The target was a DUF3823 domain-containing protein from Bacteroidota. Its modelled binding site consisted mostly of loops, with some strand residues, and mixed polar side chains with aliphatic and aromatic ones.

Target sequence: MKTTLLKLAILALIAAAGCTKYDNYAAPEAGIFGNIIDAETGQPIETKQPGGGSIRLLQWDLQKYPSPQPVDISIKADGTYSSTRFFADDYKAFPWNGPFRYLDDSVNVTLSDGRLTELNFEVHPYYRVAATVSDSTFTYTLTKSAANDSKLVEVIFMVNDYPIVNENVCSNVAGPGTYYPNLWKLPIGDDVADEAIMDMPQTFTINWAETRLPKGDYYFRVGARAASSPSSTYNYSPVVKATVN

The starting design was a 75-residue helical minibinder: MDEEILKLAKELMDEDAYQYFKYLFEKTKEESEKGGDGGKYGLQGLLNFIQYNEQDSNEPEAYKELFKLVKDHLG

This is the structural model for those sequences.
């Protein structure tokens, strides 16, 4: 908690210093930052970057802004967000388009010139994923979140030689954009109820020869996708480092 | 040219995406020096990463410029 808050404060100061880069007659001088927190665990959500969801801000005073345009701030892979490119004003803010249930209500927030406003969101991811890796075999457990009324449709397994592991940088085919196949998909049939899968260890073994990667240390991750989640959006395990012998 | 490419990427990407871009850029140069197919695959991965980030960007023309600079420099 303190370390995460300190990192956000340092990042916000750096971002505030960058506000003078804007080329206009009146620069935006207000900012916002915070954490996207799993409402049940109290931990930041695990996601991807880009495409892991956003925080949407919208000026809500329709008399002042009859057709307000939303501004989306991308959520980082570590579950944080920040931006210093706002004009001072009143906004409503809410999590948007990520691997979590939409909240029933938005949050009213006033952004002021020369200030970085902290606003955290508690969200309900669809699944929680725990994983370990021994050699090239995943052992993983899926937990369905209490607020989840959707259905599991897919599990993905990924490996990378850098600790960023998601479907932006991993692919299920060798060729352009991918060193070798390093993503595998397990579709879940419509007739398989979540209860048949949840809360029990499962395994998946990579045929390492297909990757054409040498033996050594790699970074692994598992993702689970709900039917209600935006396309290509997963709930992830933490990244796991393991040695392939 | 390396500095120009890295500066543009840093302006376009958030910190984690930029650090991964920088890693891919440096790894592609290293693999090219080895003389096998690693440099070619690394370049393609780097170019795909640029295009992927372009899809979610409000600055697609700047990403297209980054793509061209990288392809011309390492291609």
């Amino acid at each position: 908690m303190k370390t995460t808050l300190l990192k956000l404060a340092i990042l916000a100061l750096i971002a505030a210093a960058g506000c003078t880069k804007y080329d206009n007659y009146a620069a935006p001088e207000a900012g916002i930052f915070g954490n996207i927190i799993d409402a049940e665990t109290g931990q930041p959500i695990e996601t991807k970057q880009p495409g892991g969801g956003s925080i949407r801000l919208l000026q809500w005073d329709l008399q002042k802004y009859p057709s307000p345009q939303p501004v989306d701030i991308s959520i980082k892979a570590d579950g944080t967000y920040s931006s210093t490119r706002f004009f001072a004003d009143d906004y409503k803010a809410f999590p948007w388009n990520g691997p979590f249930r939409y909240l029933d209500d938005s949050v009213n927030v006033t952004l002021s010139d020369g200030r970085l406003t902290e606003l955290n969101f508690e969200v309900h991811p669809y699944y929680r994923v725990a994983a370990t890796v021994s050699d090239s075999t995943f052992t993983y457990t899926l937990t369905k979140s209490a607020a989840n009324d959707s259905k599991l449709v897919e599990v993905i397994f990924m490996v990378n030689d850098y600790p960023i592991v998601n479907e932006n940088v991993c692919s299920n085919v060798a060729g352009p954009g991918t060193y070798y196949p390093n993503l595998w998909k397990l579709p879940i049939g419509d007739d398989v109820a979540d209860e048949a899968i949840m809360d029990m260890p499962q395994t998946f073994t990579i045929n390492w020869a297909e990757t054409r990667l040498p033996k050594g240390d790699y970074y692994f991750r598992v993702g689970a996708r709900a039917a209600s989640s935006p396309s290509s959006t997963y709930n992830y395990s933490p990244v796991v480092k393991a040695t392939v012998n | 040219m390396d500095e120009e490419i890295l500066k543009l990427a840093k302006e376009l990407m958030d910190e984690d995406a930029y650090q991964y871009f920088k890693y891919l850029f440096e790894k592609t140069k290293e693999e090219s020096e080895k003389g096998g197919d690693g440099g070619k695959y690394g370049l393609q991965g780097l170019l795909n990463f640029i295009q992927y980030n372009e899809q979610d960007s409000n600055e697609p023309e700047a990403y297209k410029e980054l793509f061209k600079l990288v392809k011309d420099h390492l291609g």

All structures and binding effects described here were predicted by computation, and none was measured in the laboratory. Each design was compared with its parent, the best design up to that point.

Carrying Q44L in helix 3, the binder was predicted to bind about as well as its parent, the starting design. The mutation replaced a polar amide with a hydrophobic side chain, but neither version could be placed reliably on the target. Gln44 was kept.

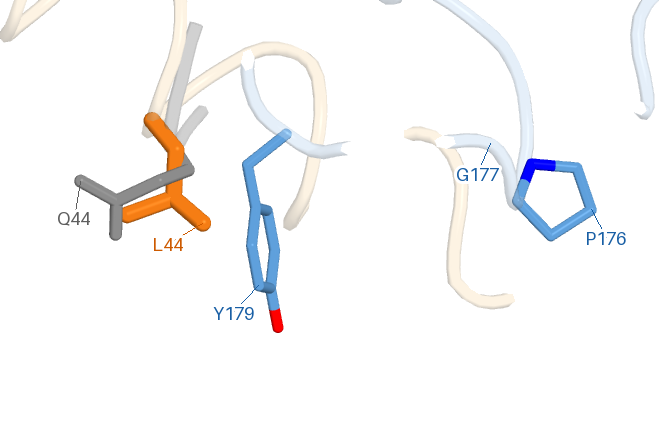
Q44L with target Pro176, Gly177 and Tyr179, showing the old side chain in gray, the new one in orange and target residues in blue. The close-ups each come from a single predicted structure, whose polar contacts are dashed; the description keeps to bonds found in a majority of the models.

With Y20F in helix 2, the binder was predicted to bind more loosely. Phenylalanine kept the ring and lost the hydroxyl, suggesting that the hydroxyl was useful, although the binding geometry was too uncertain to identify a partner for it. Tyr20 stayed.

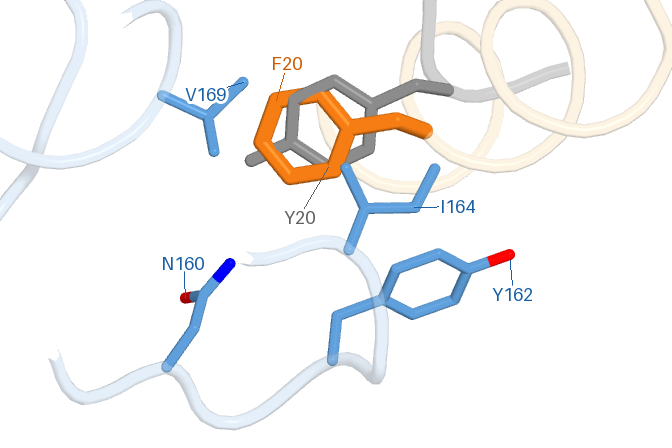
Y20F with target Asn160, Tyr162, Ile164 and Val169.

Owing to Y23W in helix 2, the modelled complex weakened. Tryptophan is bulkier than tyrosine and lacks its hydroxyl. Either difference could have mattered, but there was no dependable pose from which to judge, and the mutation was dropped.

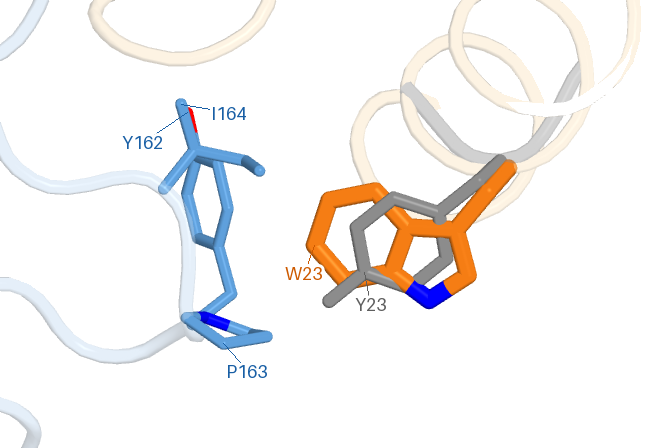
Y23W with target Tyr162, Pro163 and Ile164, the parent overlaid on the new pose.

Had Q19V in helix 2 been adopted, the target would have been held more weakly, according to the prediction. Neither design settled into a clear binding mode, so contacts offered no explanation. One possibility was that valine, being branched close to the backbone, suited the helix less well than glutamine.

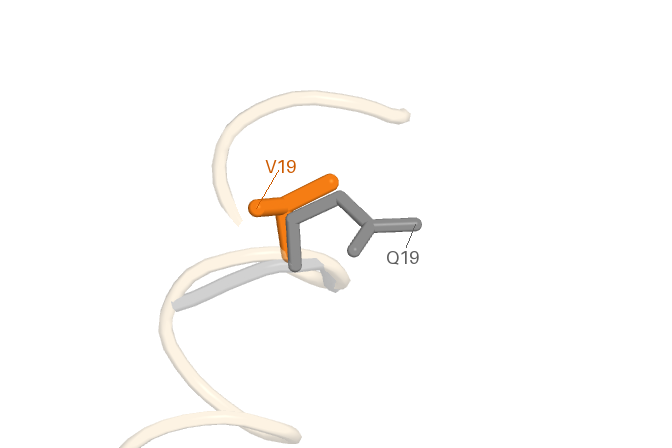
Q19V with the parent overlaid on the new pose and no target residue near enough to draw.

As a variant of the parent, F49N in helix 3 was a weaker predicted binder and was set aside. Exchanging a large hydrophobic ring for a small amide may have cost packing, either within the binder or against the target, but the placement of both designs was uncertain.

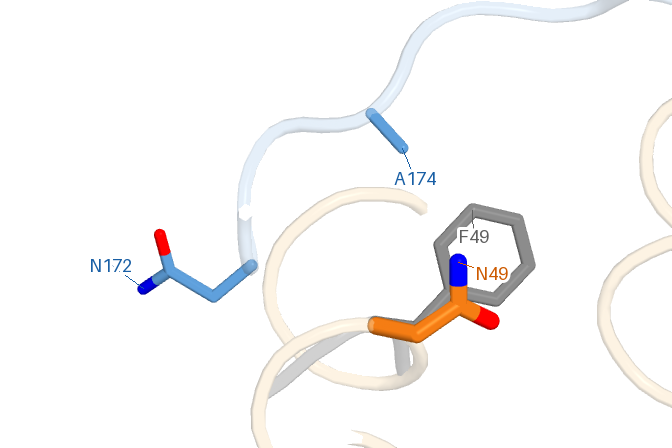
F49N with target Asn172 and Ala174, the parent overlaid on the new pose.

Of the parent and the D56Y variant, the better predicted binder was the variant, by a wide margin. With Asp56 in helix 3, the binder had no well-defined position on the target. With Tyr56 it took one up, the new side chain resting against target Pro50 and Gly51. A proline ring and the exposed backbone of a glycine make a good surface for an aromatic ring, and probably offered little to a small charged carboxylate. D56Y was carried forward.

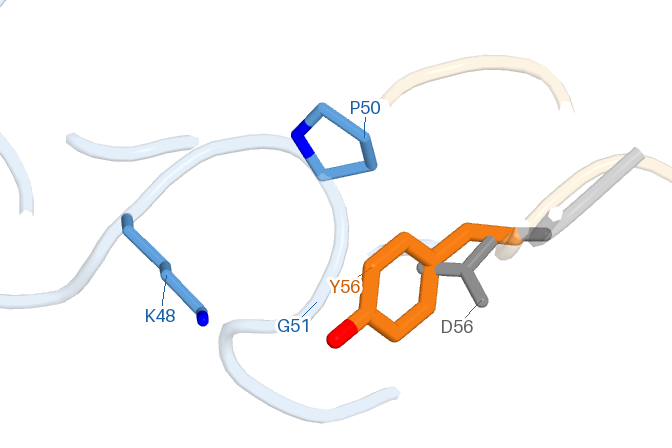
D56Y with target Lys48, Pro50 and Gly51.

Carrying N53Q in helix 3, the binder was expected to bind much like its new parent. The pose shifted, but glutamine lay against target Pro50 as asparagine had. Lengthening the side chain by one methylene apparently added nothing useful, and Asn53 remained.

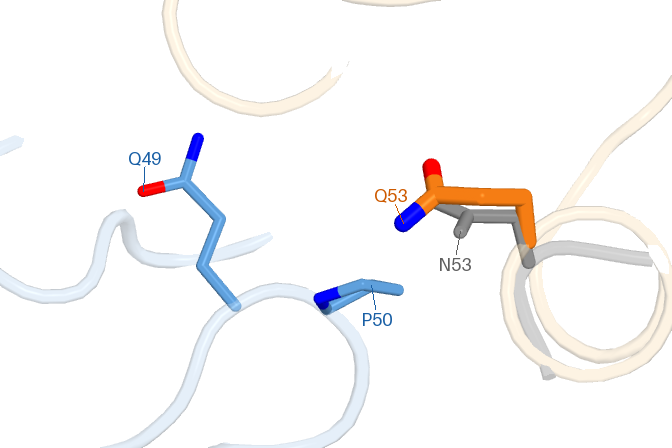
N53Q with target Gln49 and Pro50.

With G45K in helix 3, the binder was predicted to grip the target more tightly. Gly45 had only grazed target Asn172, whereas Lys45, in a shifted pose, formed a hydrogen bond to target Asn160. The long side chain plausibly helped by bringing a donor within reach of that amide, and replacing glycine may also have steadied the helix. The parent became G45K+D56Y.

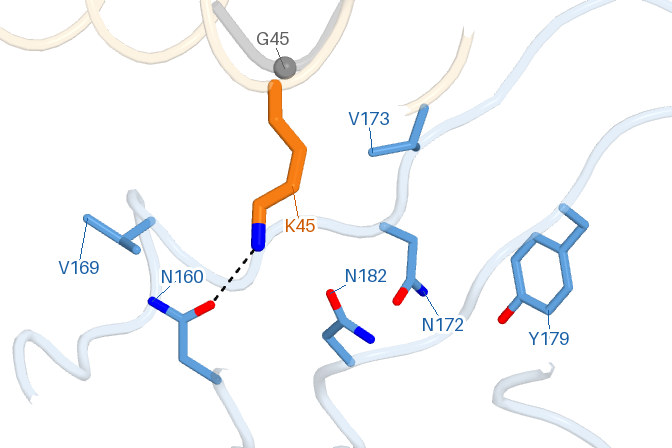
G45K with nearby target residues, including Asn160, Val169, Asn172 and Asn182.

After L12F in helix 1, the modelled complex stayed about as strong as before. Leu12 had made glancing contact with target Lys2, and Phe12 had no consistent partner on the target. The position seemed peripheral to binding, and leucine was kept.

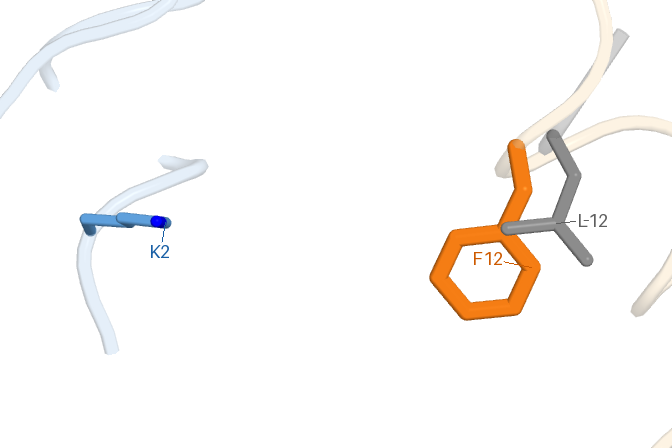
L12F with target Lys2.

Had N53L been adopted, the target would have been held about equally tightly in the model. In this parent, Asn53 of helix 3 only brushed target Pro50, and leucine sat more fully against it. The closer hydrophobic contact brought no clear gain, which, together with N53Q, suggested a tolerant position.

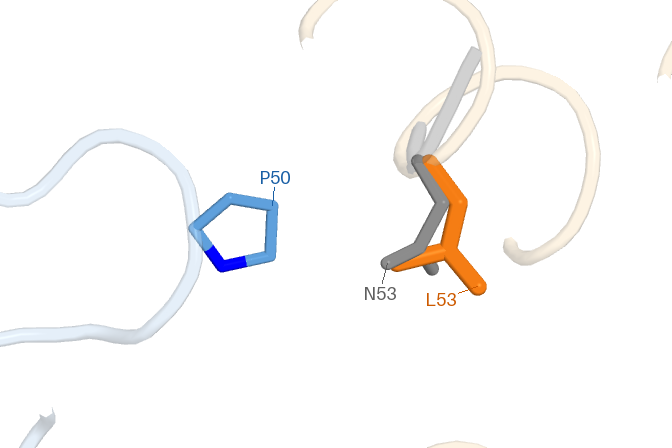
N53L with target Pro50.

As a variant of the parent, D14S was predicted to be a similarly effective binder. Asp14, in a binder loop, had formed a hydrogen bond to target Gln49. The shorter serine scarcely reached that residue, and the pose shifted. The bond therefore appeared dispensable, or the shift made up for it. The parent was unchanged.

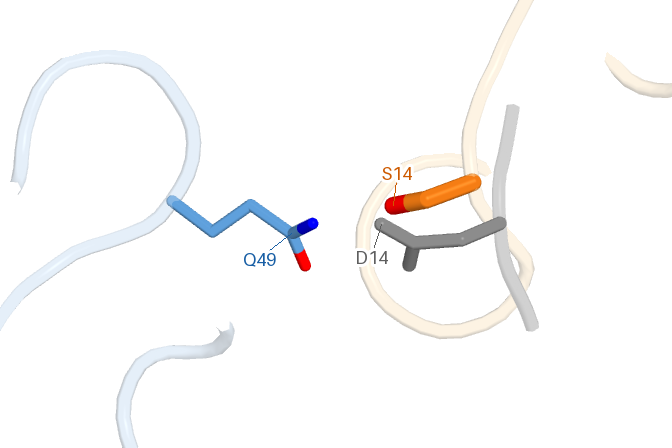
D14S with target Gln49.

Of the parent and the K45H variant, the better predicted binder was the parent, which was retained. The hydrogen bond from Lys45 in helix 3 to target Asn160 disappeared, and His45 instead bonded to the backbone of target Val169 and leaned on target Pro181. As the pose shifted, binder Tyr52 lost its packing against target Val169. Binder Asp14 moved its hydrogen bond from target Gln49 to target Ser74 and now packed against Gln49, which bonded to the backbone of binder Glu15. The shorter, stiffer histidine seemed unable to match the reach of lysine, and the new contacts apparently did not compensate.

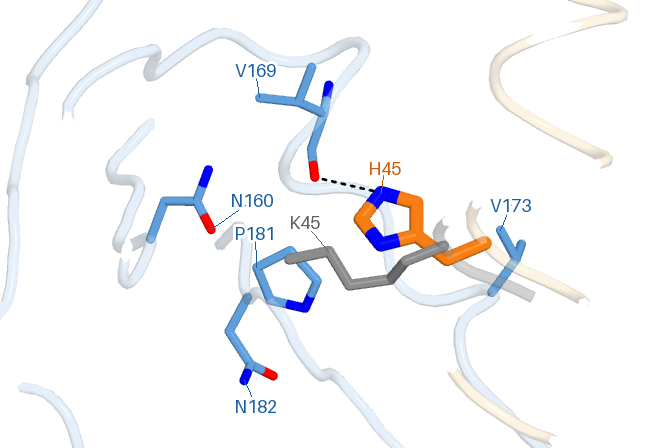
K45H with target Asn160, Val169, Val173, Pro181 and Asn182.

Carrying L43Y in helix 3, the binder was about level with the parent in predicted binding. Neither leucine nor tyrosine made lasting contact with the target. Elsewhere, binder Tyr41 gained packing against target Leu213, and binder Lys45 gained hydrogen bonds to target Asn182 and the backbone of target Val169. These additions did not translate into an advantage, so Leu43 stayed.

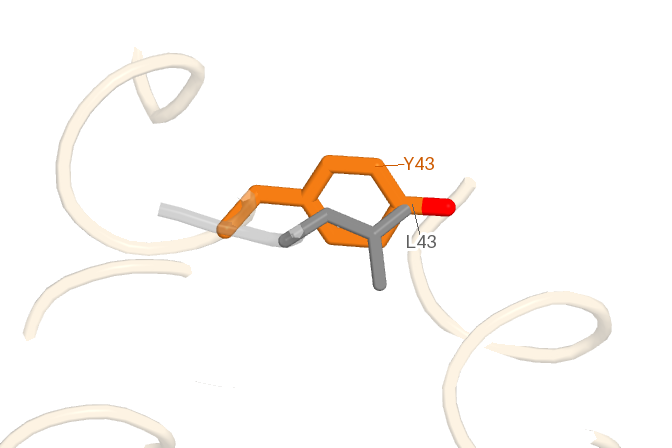
L43Y, with no target residue close enough to be shown.

With Y56Q in helix 3, the binder was predicted to bind far more loosely. Gln56 still lay against target Pro50 and Gly51, while the pose shifted and binder Tyr41 picked up contact with target Thr178, so the contact partners alone did not explain the loss. Since both aspartate and glutamine fared much worse than tyrosine here, the broad, flat ring was probably what suited this target loop. Tyr56 was kept.

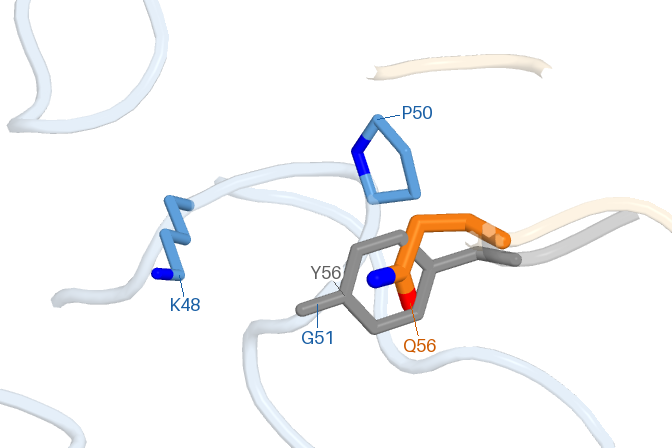
Y56Q with target Lys48, Pro50 and Gly51.

Owing to G42Y in helix 3, the modelled complex strengthened. Gly42 had made no persistent target contact, whereas Tyr42 both packed against target Asp161 and formed a hydrogen bond to it. Binder Lys27 lost its salt bridge to that aspartate, and binder Lys45 gained hydrogen bonds to target Asn182 and the backbone of target Val169. The same Lys45 bonds had appeared with L43Y without benefit, so the likelier source of the gain was the tyrosine itself, which supplied both packing surface and a donor for the acidic residue. G42Y joined G45K+D56Y in the parent.

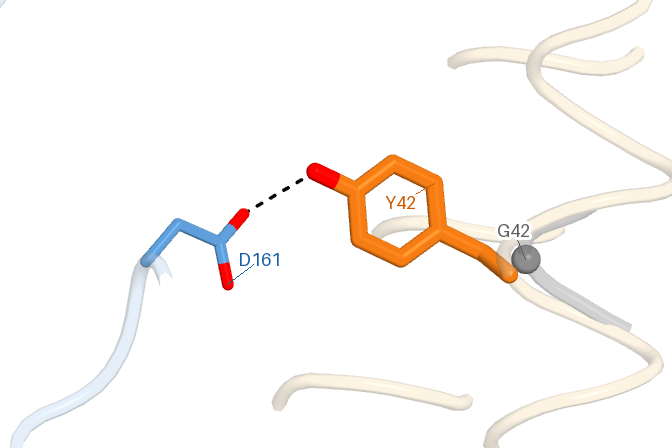
G42Y with target Asp161.

Had Y23L been adopted, the predicted hold on the target would have been far weaker. Tyr23 in helix 2 had formed a hydrogen bond to target Asp161 and nestled against both it and target Tyr162, and leucine maintained none of this. The losses spread to helix 3, taking the salbridge from binder Asp37 to target Arg212, the hydrogen bond from binder Tyr41 to target Asn182, and the packing of binder Tyr42 against target Asp161. Tryptophan had also fared worse here in the starting design, so neither hydrophobicity nor aromatic bulk seemed sufficient. The position probably depended on the particular shape and hydroxyl of tyrosine.

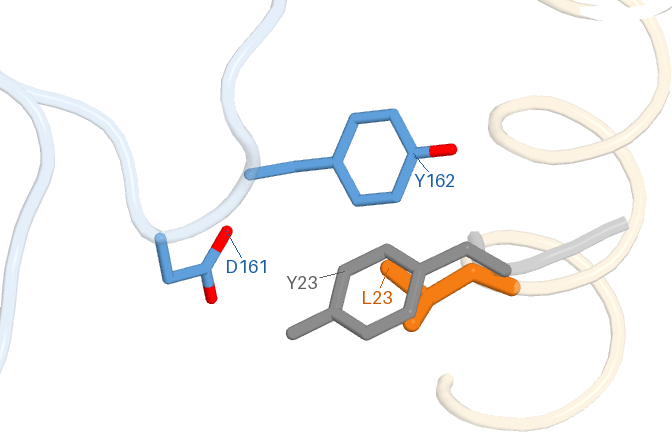
Y23L with target Asp161 and Tyr162.

As a variant of the parent, Y52Q in helix 3 was computed to be a weaker binder. Tyr52 had bridged separate stretches of the target, forming a hydrogen bond to the backbone of Pro50 while packing against Pro50, Asn168 and Val169. Gln52 retained only the contact with target Asn168, presumably because it lacked the length and breadth to span the gap. Tyr52 stayed.

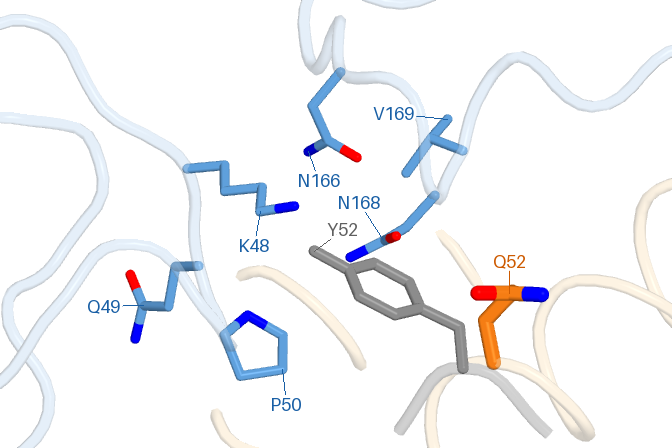
Y52Q with nearby target residues, including Pro50, Asn168 and Val169.

The best design overall was G42Y+G45K+D56Y. It was predicted to bind far better than the starting design, and its interface was modelled with confidence.

Final sequence: MDEEILKLAKELMDEDAYQYFKYLFEKTKEESEKGGDGGKYYLQKLLNFIQYNEQYSNEPEAYKELFKLVKDHLG

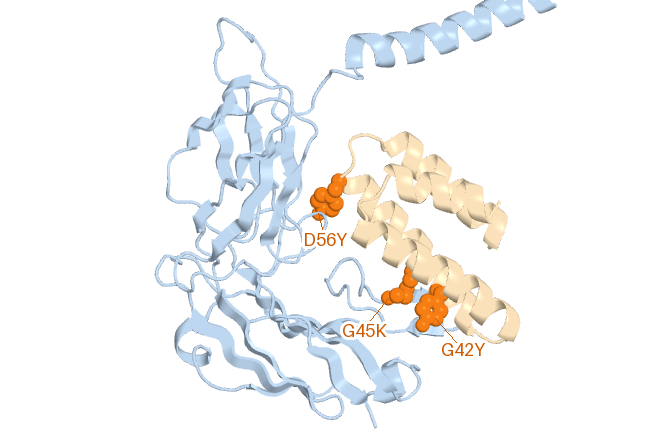
The whole final complex, with the target in pale blue, the binder in pale orange and the side chains of G42Y+G45K+D56Y as orange spheres.

Taken together, the predictions favored a tyrosine-rich face on binder helices 2 and 3. The largest effects came from binder Tyr56, whose ring covered target Pro50 and Gly51, and binder Tyr23, which combined packing and hydrogen bonding at the target loop containing Asp161 and Tyr162. Binder Tyr52 supported the first patch and binder Tyr42 the second. At binder position 45, the long, flexible donor lysine was preferred to glycine or histidine, and it reached target Asn160, Asn182 and the Val169 backbone.

The predictions also favored keeping binder Tyr20 and Phe49, although these were varied only while the pose was uncertain. In the final model, Tyr20 formed a hydrogen bond to target Asn160 and sat among target Tyr162, Ile164 and Val169, and Phe49 also covered that valine. Binder positions 12, 14, 43, 44 and 53 tolerated the mutations tried without gaining from them. The changes to avoid in the binder, as modelled, were valine at 19, removal of the hydroxyl at 20, tryptophan or leucine at 23, and smaller polar side chains in place of the rings at 49, 52 and 56.